The target was a bacterial protein containing a pyridoxamine 5'-phosphate oxidase N-terminal domain.

Target sequence: MTDESWRGKVGALDDEAIEAFLEEPQIARLACLDLEGWPYAVPMWHEWREGAFWLVARQKSAWARFLQNDERCALTIDESGAQRKVTGQFRAVIVEEPNVGGAWVPVAERMSVRYLGENGVKYLEPTLDKPRWLIRLDPVKMQTWQGNDWAGRYK

Its site combined strand residues, including Arg49, Trp54, Val93 to Glu96, Arg136 and Asp138, with the loop residues Glu50, Glu97, Gly102 and Ala103 and a helix bearing Pro106, Val107 and Arg110. The binder was a 124-residue nanobody, numbered sequentially rather than by an antibody scheme.

Starting sequence: EVQLVESGGGLVRAGGSLRLSCAASLRTSDFNRAALGWFRQDPGKEREFVAAIVGREGLTSYPDSVKGRFTISKDNARNAVYLQMNNLKPEDTAVYYCAVSRQALNRAERVDYWGQGTQVTVSS

Folding the sequences together gives this model.
Amino acid sequence: MTDESWRGKVGALDDEAIEAFLEEPQIARLACLDLEGWPYAVPMWHEWREGAFWLVARQKSAWARFLQNDERCALTIDESGAQRKVTGQFRAVIVEEPNVGGAWVPVAERMSVRYLGENGVKYLEPTLDKPRWLIRLDPVKMQTWQGNDWAGRYK
Amino acid sequence: EVQLVESGGGLVRAGGSLRLSCAASLRTSDFNRAALGWFRQDPGKEREFVAAIVGREGLTSYPDSVKGRFTISKDNARNAVYLQMNNLKPEDTAVYYCAVSRQALNRAERVDYWGQGTQVTVSS
Repeated sequence: MTDESWRGKVGALDDEAIEAFLEEPQIARLACLDLEGWPYAVPMWHEWREGAFWLVARQKSAWARFLQNDERCALTIDESGAQRKVTGQFRAVIVEEPNVGGAWVPVAERMSVRYLGENGVKYLEPTLDKPRWLIRLDPVKMQTWQGNDWAGRYK
Repeated sequence: EVQLVESGGGLVRAGGSLRLSCAASLRTSDFNRAALGWFRQDPGKEREFVAAIVGREGLTSYPDSVKGRFTISKDNARNAVYLQMNNLKPEDTAVYYCAVSRQALNRAERVDYWGQGTQVTVSS
């Protein structure tokens, strides 16, 4: 029997599946515009919360300055296993310019645990005196996709 | 147009407390996402950042001069933000302004809308 079911089937994730996927510690890829208008791409940690992506940047991060200059960006998150993907276009909001001890701290603490496990706060704590941006990405358009049937299943 | 109406100012003795309120004429969805806060100003000086609260979660930020004494909070259902000021000192005497911004609220030049201000006077 010749069967194309292993190729997978693209379908939108429902709201619960989106929330579940975005809670996993997958690396996000941000695309933004540098000061000359060239695309600039960078991997990062994220937090999906309150219908937006929250990002924490070191004071000297180029991409934070790029987003301050031009709020338009894209972000994609994928995984190698079940082939879940989220991609979208966003407008960046600079929630806080670089500061110490501000609103970014709880976000950074949650992300450190999510990406590094229970020891994550241990690695964050010595750096809390270094100023950071808090940035929120507000969705303009998001697309979701899962193609889990194309994986090589043997019959 | 966004309007911000402060209340709760007045005269209080050093060591006392006051609670400032600010009613915002924002749609509830905009209020939930906005950065809201308080600044204060002595005559002839620039406005000084006092407190900010951001998002539905209510992430907060304070300068060292008020940290531990002042607490900002919000009521998303009433589109209101509050500043609880405890252990007041004479140097806290100022006009207090409610502020809302789409962007970084820890800088006065980034504020989109200001209230008209409410006087707080702390007597020794």

All structures and binding effects described here were computed, and none is an experimental result. In the starting model, the binder's CDR1 met target Arg136 and Asp138, CDR2 spanned target Glu50, Trp54 and the helix, and CDR3 lay along target Ile94 to Glu97. Each step was made on the best design so far and compared with it.

Step 1 combined R33Y, V54W and R110K, one swap in each CDR, and ranked far lower than the start. Binder Arg33 and Arg110 had formed salt bridges with target Asp138 and Glu97, respectively, while binder Val54 had rested against target Trp54 and Val95. The variant could not be placed reliably. Lost charge or crowding by tryptophan may have contributed, but the effects were not separable.

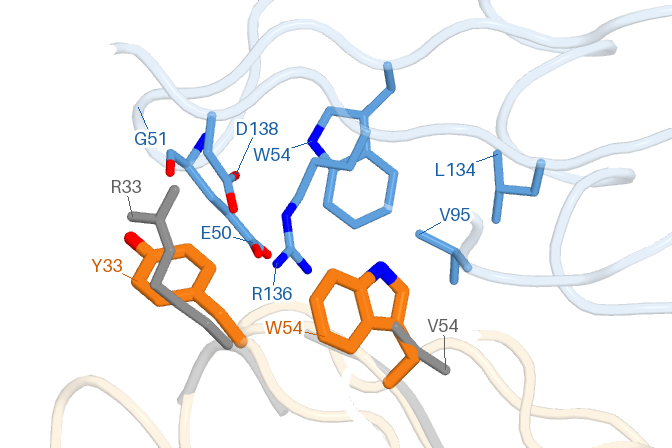
R33Y and V54W overlaid on the earlier pose near target Trp54, Val95, Arg136 and Asp138, with old side chains gray, new ones orange and target residues blue. Here and below, any dashes link polar atoms that lie close in one sampled model; the description keeps to bonds found in a majority of the models.

Step 2, G55H in CDR2, was predicted to be severely damaging. Binder Gly55 had only grazed target Glu50, yet histidine left the binding mode uncertain. Glycine needs little room and permits unusual backbone angles, either of which the loop may have required.

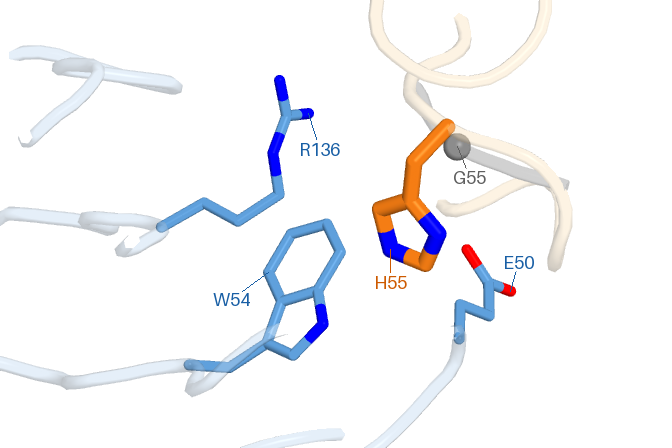
G55H overlaid on the earlier pose near target Glu50, Trp54 and Arg136.

With A35I in step 3, the modelled interface improved greatly, and the swap was kept. Ala35 in CDR1 had made no stable contact, whereas isoleucine lightly touched target Val93, Ile94 and Val95. The larger hydrophobic side chain plausibly filled space beside this nonpolar stretch or supported the binder's loops, although such light contact hardly explained the size of the gain.

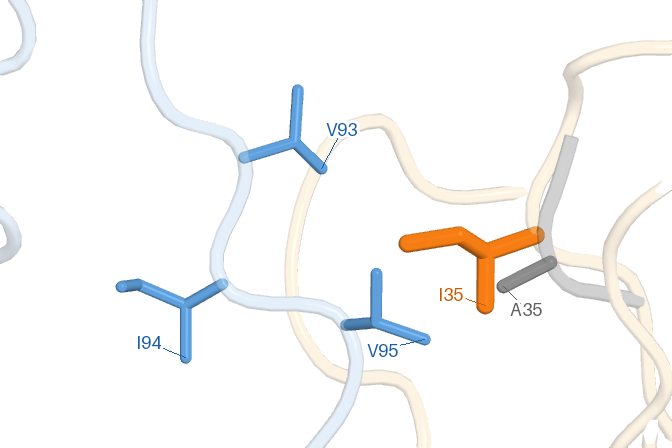
A35I beside target Val93, Ile94 and Val95.

Step 4 introduced R56K in CDR2 with A104S and L105V in CDR3; the set was predicted to be tolerated, without gain, and was not kept. Binder Lys56 preserved the packing and backbone hydrogen bond with target Glu50. Binder Ser104 retained the backbone bond to target Ile94, though not alanine's packing, and binder Val105 brushed target Val95 as leucine had. Reliance on main-chain bonds may explain the tolerance.

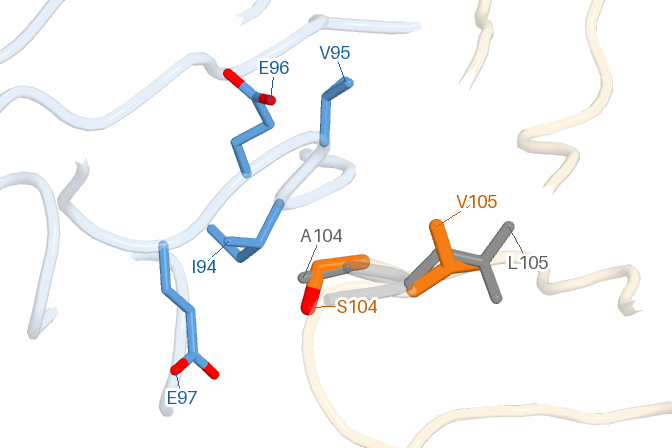
A104S and L105V along target Ile94 to Glu97.

In step 5, R33F ranked far lower. The CDR1 backbone still bonded to target Arg136, but the salt bridge to target Asp138 disappeared, as did a hydrogen bond to the backbone of target Glu50. Phenylalanine can supply neither, and their loss apparently outweighed any relief from removing a positive charge near target Arg136.

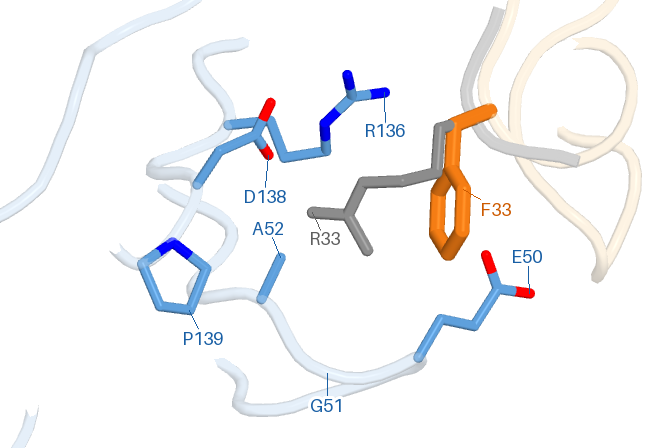
R33F near target Glu50, Arg136 and Asp138.

Step 6 paired I35V with T60S, and the modelled interface deteriorated. The shorter binder Val35 reached only Val95 of the target's nonpolar stretch. In CDR2, Ser60 lost the main-chain hydrogen bond that threonine had made with target Ala103. Either reduced filling or a looser backbone could have been responsible.

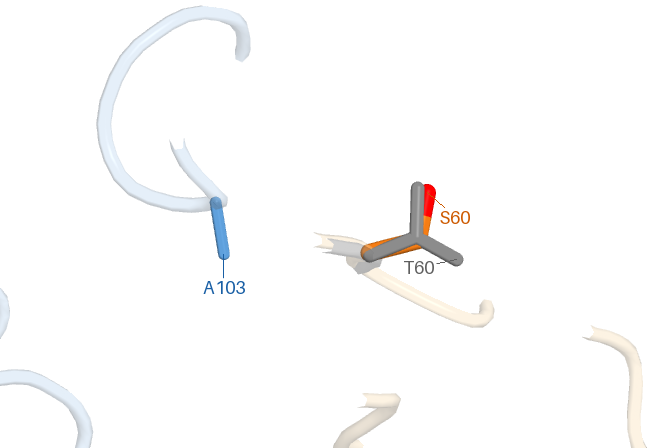
T60S beside target Ala103.

The swaps of step 7, S61N and R107I, were predicted to be highly damaging. Binder Ser61 had hydrogen-bonded to target Glu96 and lain against Gly102, while binder Arg107 had paired with target Glu97. Neither replacement held a stable contact. The pose shifted, and binder Arg110 also lost its salt bridge to target Glu97, suggesting that these acidic residues helped to orient the nanobody.

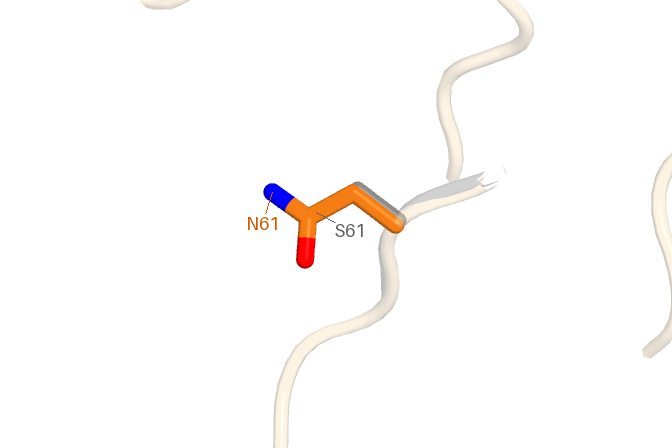
S61N with the old binder overlaid on the new pose and no target residue close enough to be drawn.

Step 8 brought together L59W, T60L and Q103I and ranked far lower. Binder Leu59 had nestled among target Trp54, Ala103, Pro106 and Val107, while binder Thr60 and Gln103 had bonded to the target backbone at Ala103 and Ile94, respectively. No dependable pose emerged. Tryptophan may have been too large for leucine's hydrophobic niche, but the accompanying swaps prevented a firm attribution.

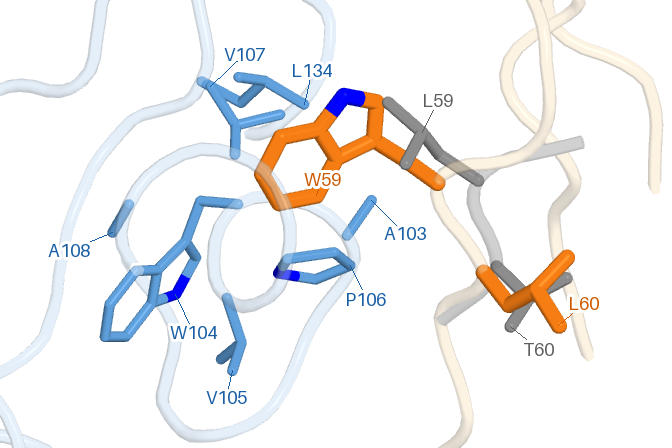
L59W and T60L overlaid on the earlier pose near target Ala103, Pro106 and Val107.

Under R56Y and L59R in step 9, the modelled interface deteriorated sharply. Binder Arg56 had lain against target Glu50, and binder Leu59 in the hydrophobic niche; the variant's placement was unresolved. Burying arginine among nonpolar groups would probably be costly, and tyrosine also removed the positive charge that lysine had preserved beside target Glu50.

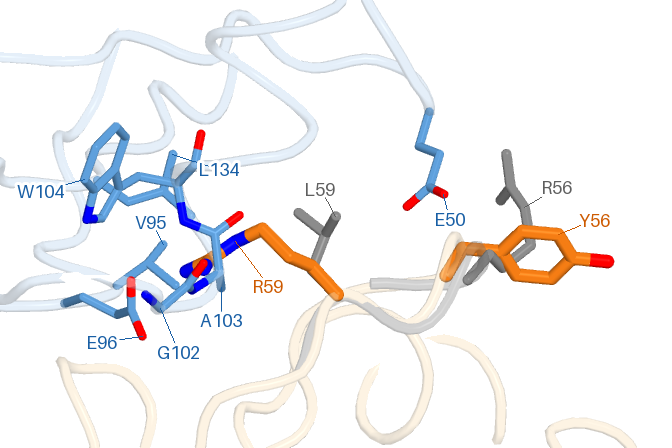
R56Y and L59R overlaid on the earlier pose near target Glu50, Val95 and Ala103.

Step 10 altered CDR3 with R102Q, Q103L and N106Q and ranked far lower. Binder Leu103 could not reproduce glutamine's side-chain hydrogen bond to the backbone of target Ile94. Binder position 102 stayed in marginal contact with target Val93, and the light contact of position 106 moved from target Glu97 to Glu96. The lost bond was the clearest difference, though not an isolated cause.

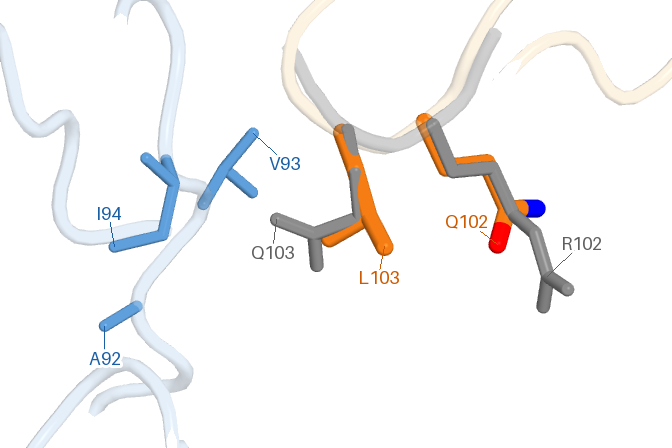
R102Q and Q103L near target Ala92, Val93 and Ile94.

In step 11, L59V alone was predicted to be strongly damaging. Leucine's packing against target Trp54, Ala103, Pro106 and Val107 gave way to a complex too uncertain to interpret. Valine is hydrophobic but shorter and branched nearer the backbone, so the niche appeared to depend on reach and shape as well as nonpolar character.

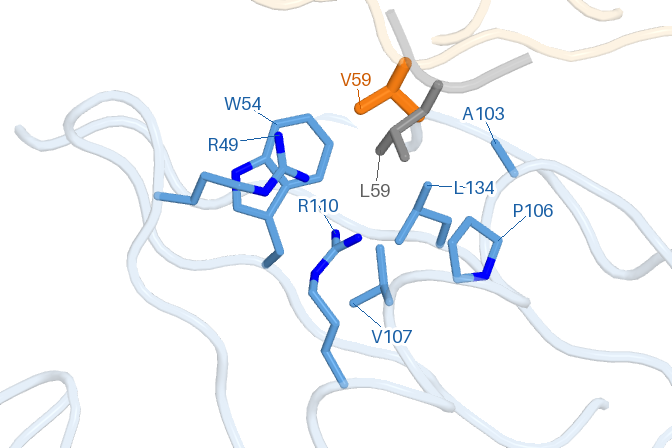
L59V with target Trp54, Ala103, Pro106 and Val107.

Step 12, S61G, ranked far lower. Without the hydroxyl, this CDR2 residue lost its hydrogen bond to target Glu96, and its packing on target Gly102 also went. Binder Glu57 lost its salt bridge to target Arg110, and a new bond from binder Lys67 to the backbone of target Gly101 did not compensate. Serine may therefore have helped to seat the whole loop.

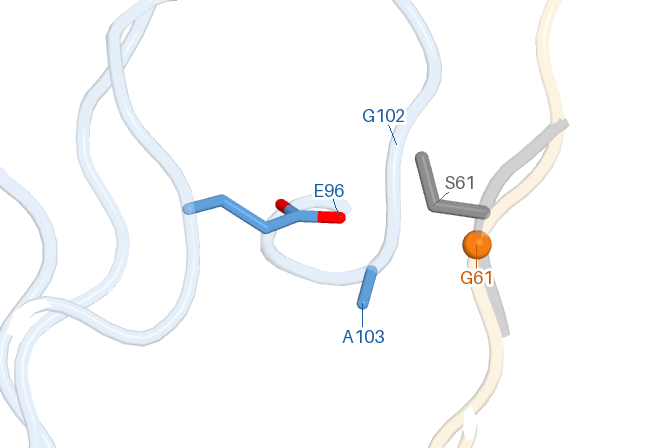
S61G near target Glu96, Gly102 and Ala103.

When step 13 made R33Y on its own, the modelled interface deteriorated markedly. Like phenylalanine, tyrosine kept the backbone bond to target Arg136 but lost the links to target Asp138 and Glu50. Adding a hydroxyl to the ring was apparently no substitute for arginine's long, charged side chain.

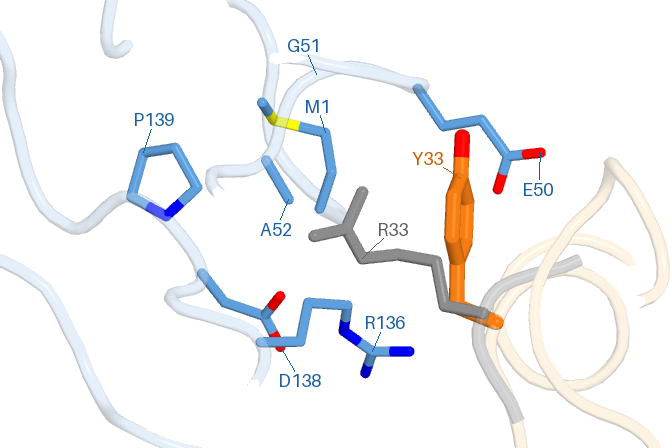
R33Y near target Glu50, Arg136 and Asp138.

Step 14, L105M with N106S, ranked higher and became the best design so far. Binder Leu105 and Asn106 had only skimmed target Val95 and Glu97, respectively, and neither replacement engaged the target consistently. The contacts did not explain the gain.

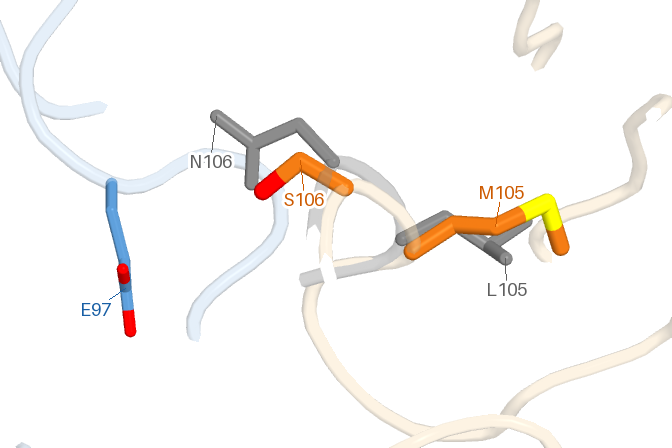
L105M and N106S near target Glu97.

In step 15, A104S left the ranking essentially unchanged and was not carried forward. Serine, like alanine, lay against target Ile94 and bonded to it through the backbone, while binder Gln103 gained packing on target Val93. The added hydroxyl found no target partner in this setting.

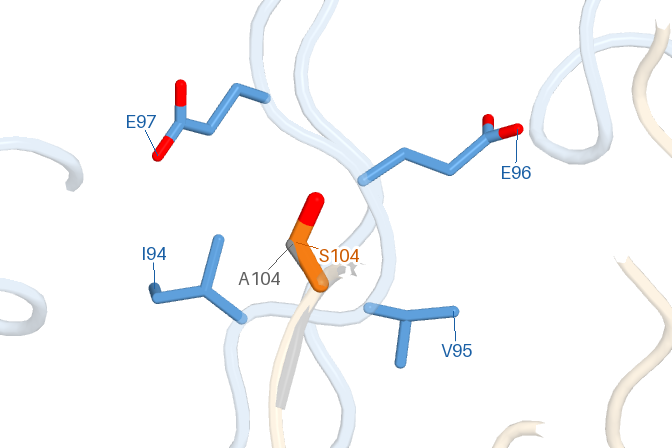
A104S along target Ile94 to Glu97.

Step 16, E57Y in CDR2, was predicted to be severely damaging. Binder Glu57 had formed salt bridges with target Arg49 and Arg110 and a backbone bond with target Glu50, whereas the tyrosine variant had no reliable placement. Pairing with the arginines probably justified a negative charge here, despite the nearby target Glu47 and Glu50.

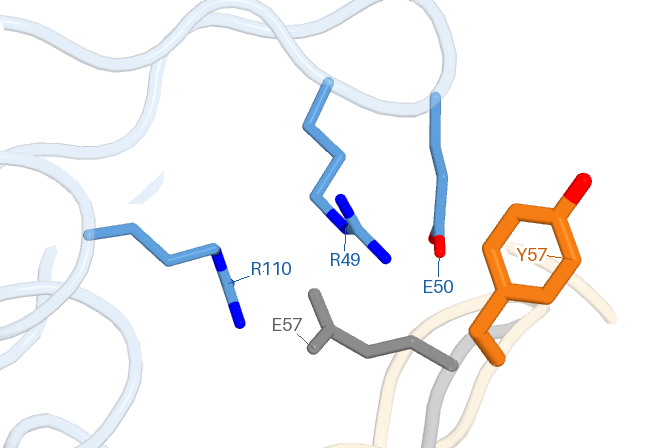
E57Y with target Arg49, Glu50 and Arg110.

Step 17 combined Q103G, A104S and M105V, a set that was predicted to be advantageous and was kept. Binder Gly103 gave up glutamine's bond to target Ile94, but binder Ser104 now paired backbone to backbone with target Ile94 and Val95 and hydrogen-bonded to Glu97. Binder Val105 added a main-chain bond to target Val95, against which binder Ile35 now also packed, although binder Arg110 lost its salt bridge to target Glu97. Since Ser104 and Val105 had brought no gain in step 4, glycine may have let CDR3 settle along the target strand, but its role was not isolated.

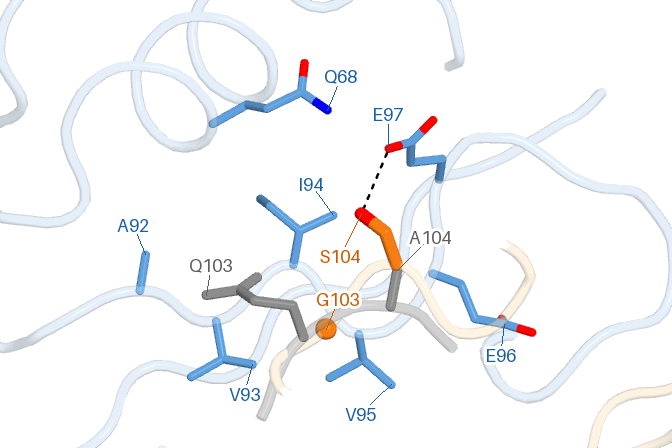
Q103G and A104S along target Val93 to Glu97.

Step 18, S104G with V105L, ranked far lower. Binder Gly104 kept only the backbone bond to target Ile94, losing those to Val95 and Glu97, and binder Leu105 merely brushed target Val95. Glycine lacks serine's hydroxyl, and leucine favors an extended strand less than valine does, so either could have loosened the pairing.

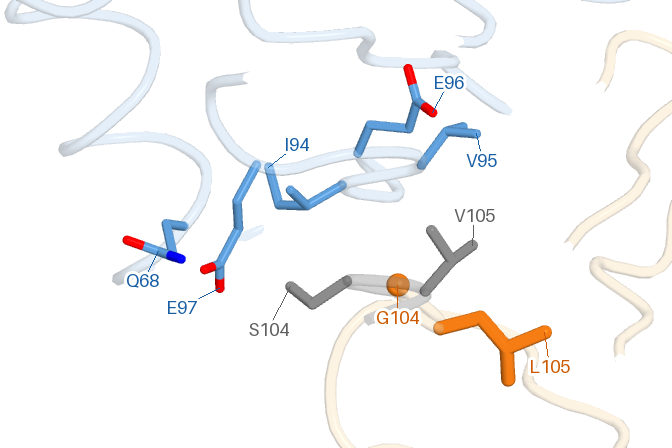
S104G and V105L along target Ile94 to Glu97.

The best design overall was that of step 17, which carried A35I, Q103G, A104S, L105V and N106S relative to the start. It ranked far higher than the starting nanobody, and its interface was predicted with confidence.

Final sequence: EVQLVESGGGLVRAGGSLRLSCAASLRTSDFNRAILGWFRQDPGKEREFVAAIVGREGLTSYPDSVKGRFTISKDNARNAVYLQMNNLKPEDTAVYYCAVSRGSVSRAERVDYWGQGTQVTVSS

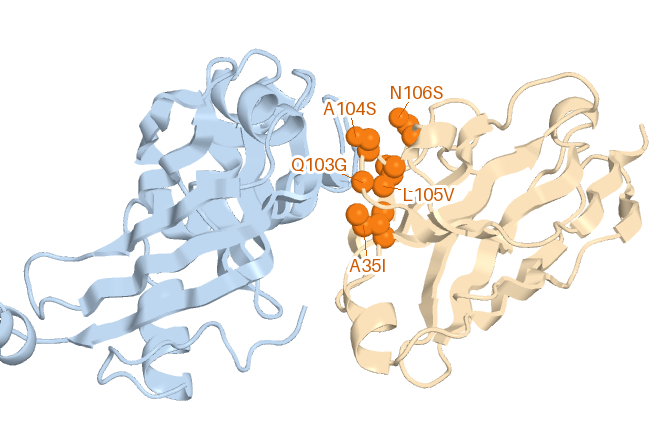
The whole final complex, with the target pale blue, the binder pale orange and side chains that differ from the start as orange spheres.

Overall, the predictions favored a binder that followed the target's Val93 to Glu97 stretch closely. In CDR3, this meant Gly103, Ser104 and Val105 as a set, providing backbone pairing and a small polar side chain beside target Glu97, with binder Arg107 supplying the opposite charge. In CDR1, they favored hydrophobic Ile35 against target Val95, the only swap to give a large gain alone. They also preferred arginine to aromatic residues at binder position 33, although its salt bridge to target Asp138 was absent from the final model.

In CDR2, the predictions favored the original residues: glycine at 55, acidic Glu57 between target Arg49 and Arg110, leucine at 59 in the niche beside target Trp54, and the small hydroxyl of Ser61 facing target Glu96. Keeping binder Val54, Thr60 and Arg107 and a basic residue at 56 was supported only by combined swaps. The changes to avoid, according to the models, were aromatic rings at binder positions 33, 55 and 57, a shorter side chain at 59 (and probably a bulkier or charged one), removal of the hydroxyl at 61, and swaps that undid CDR3's backbone pairing with target Val95.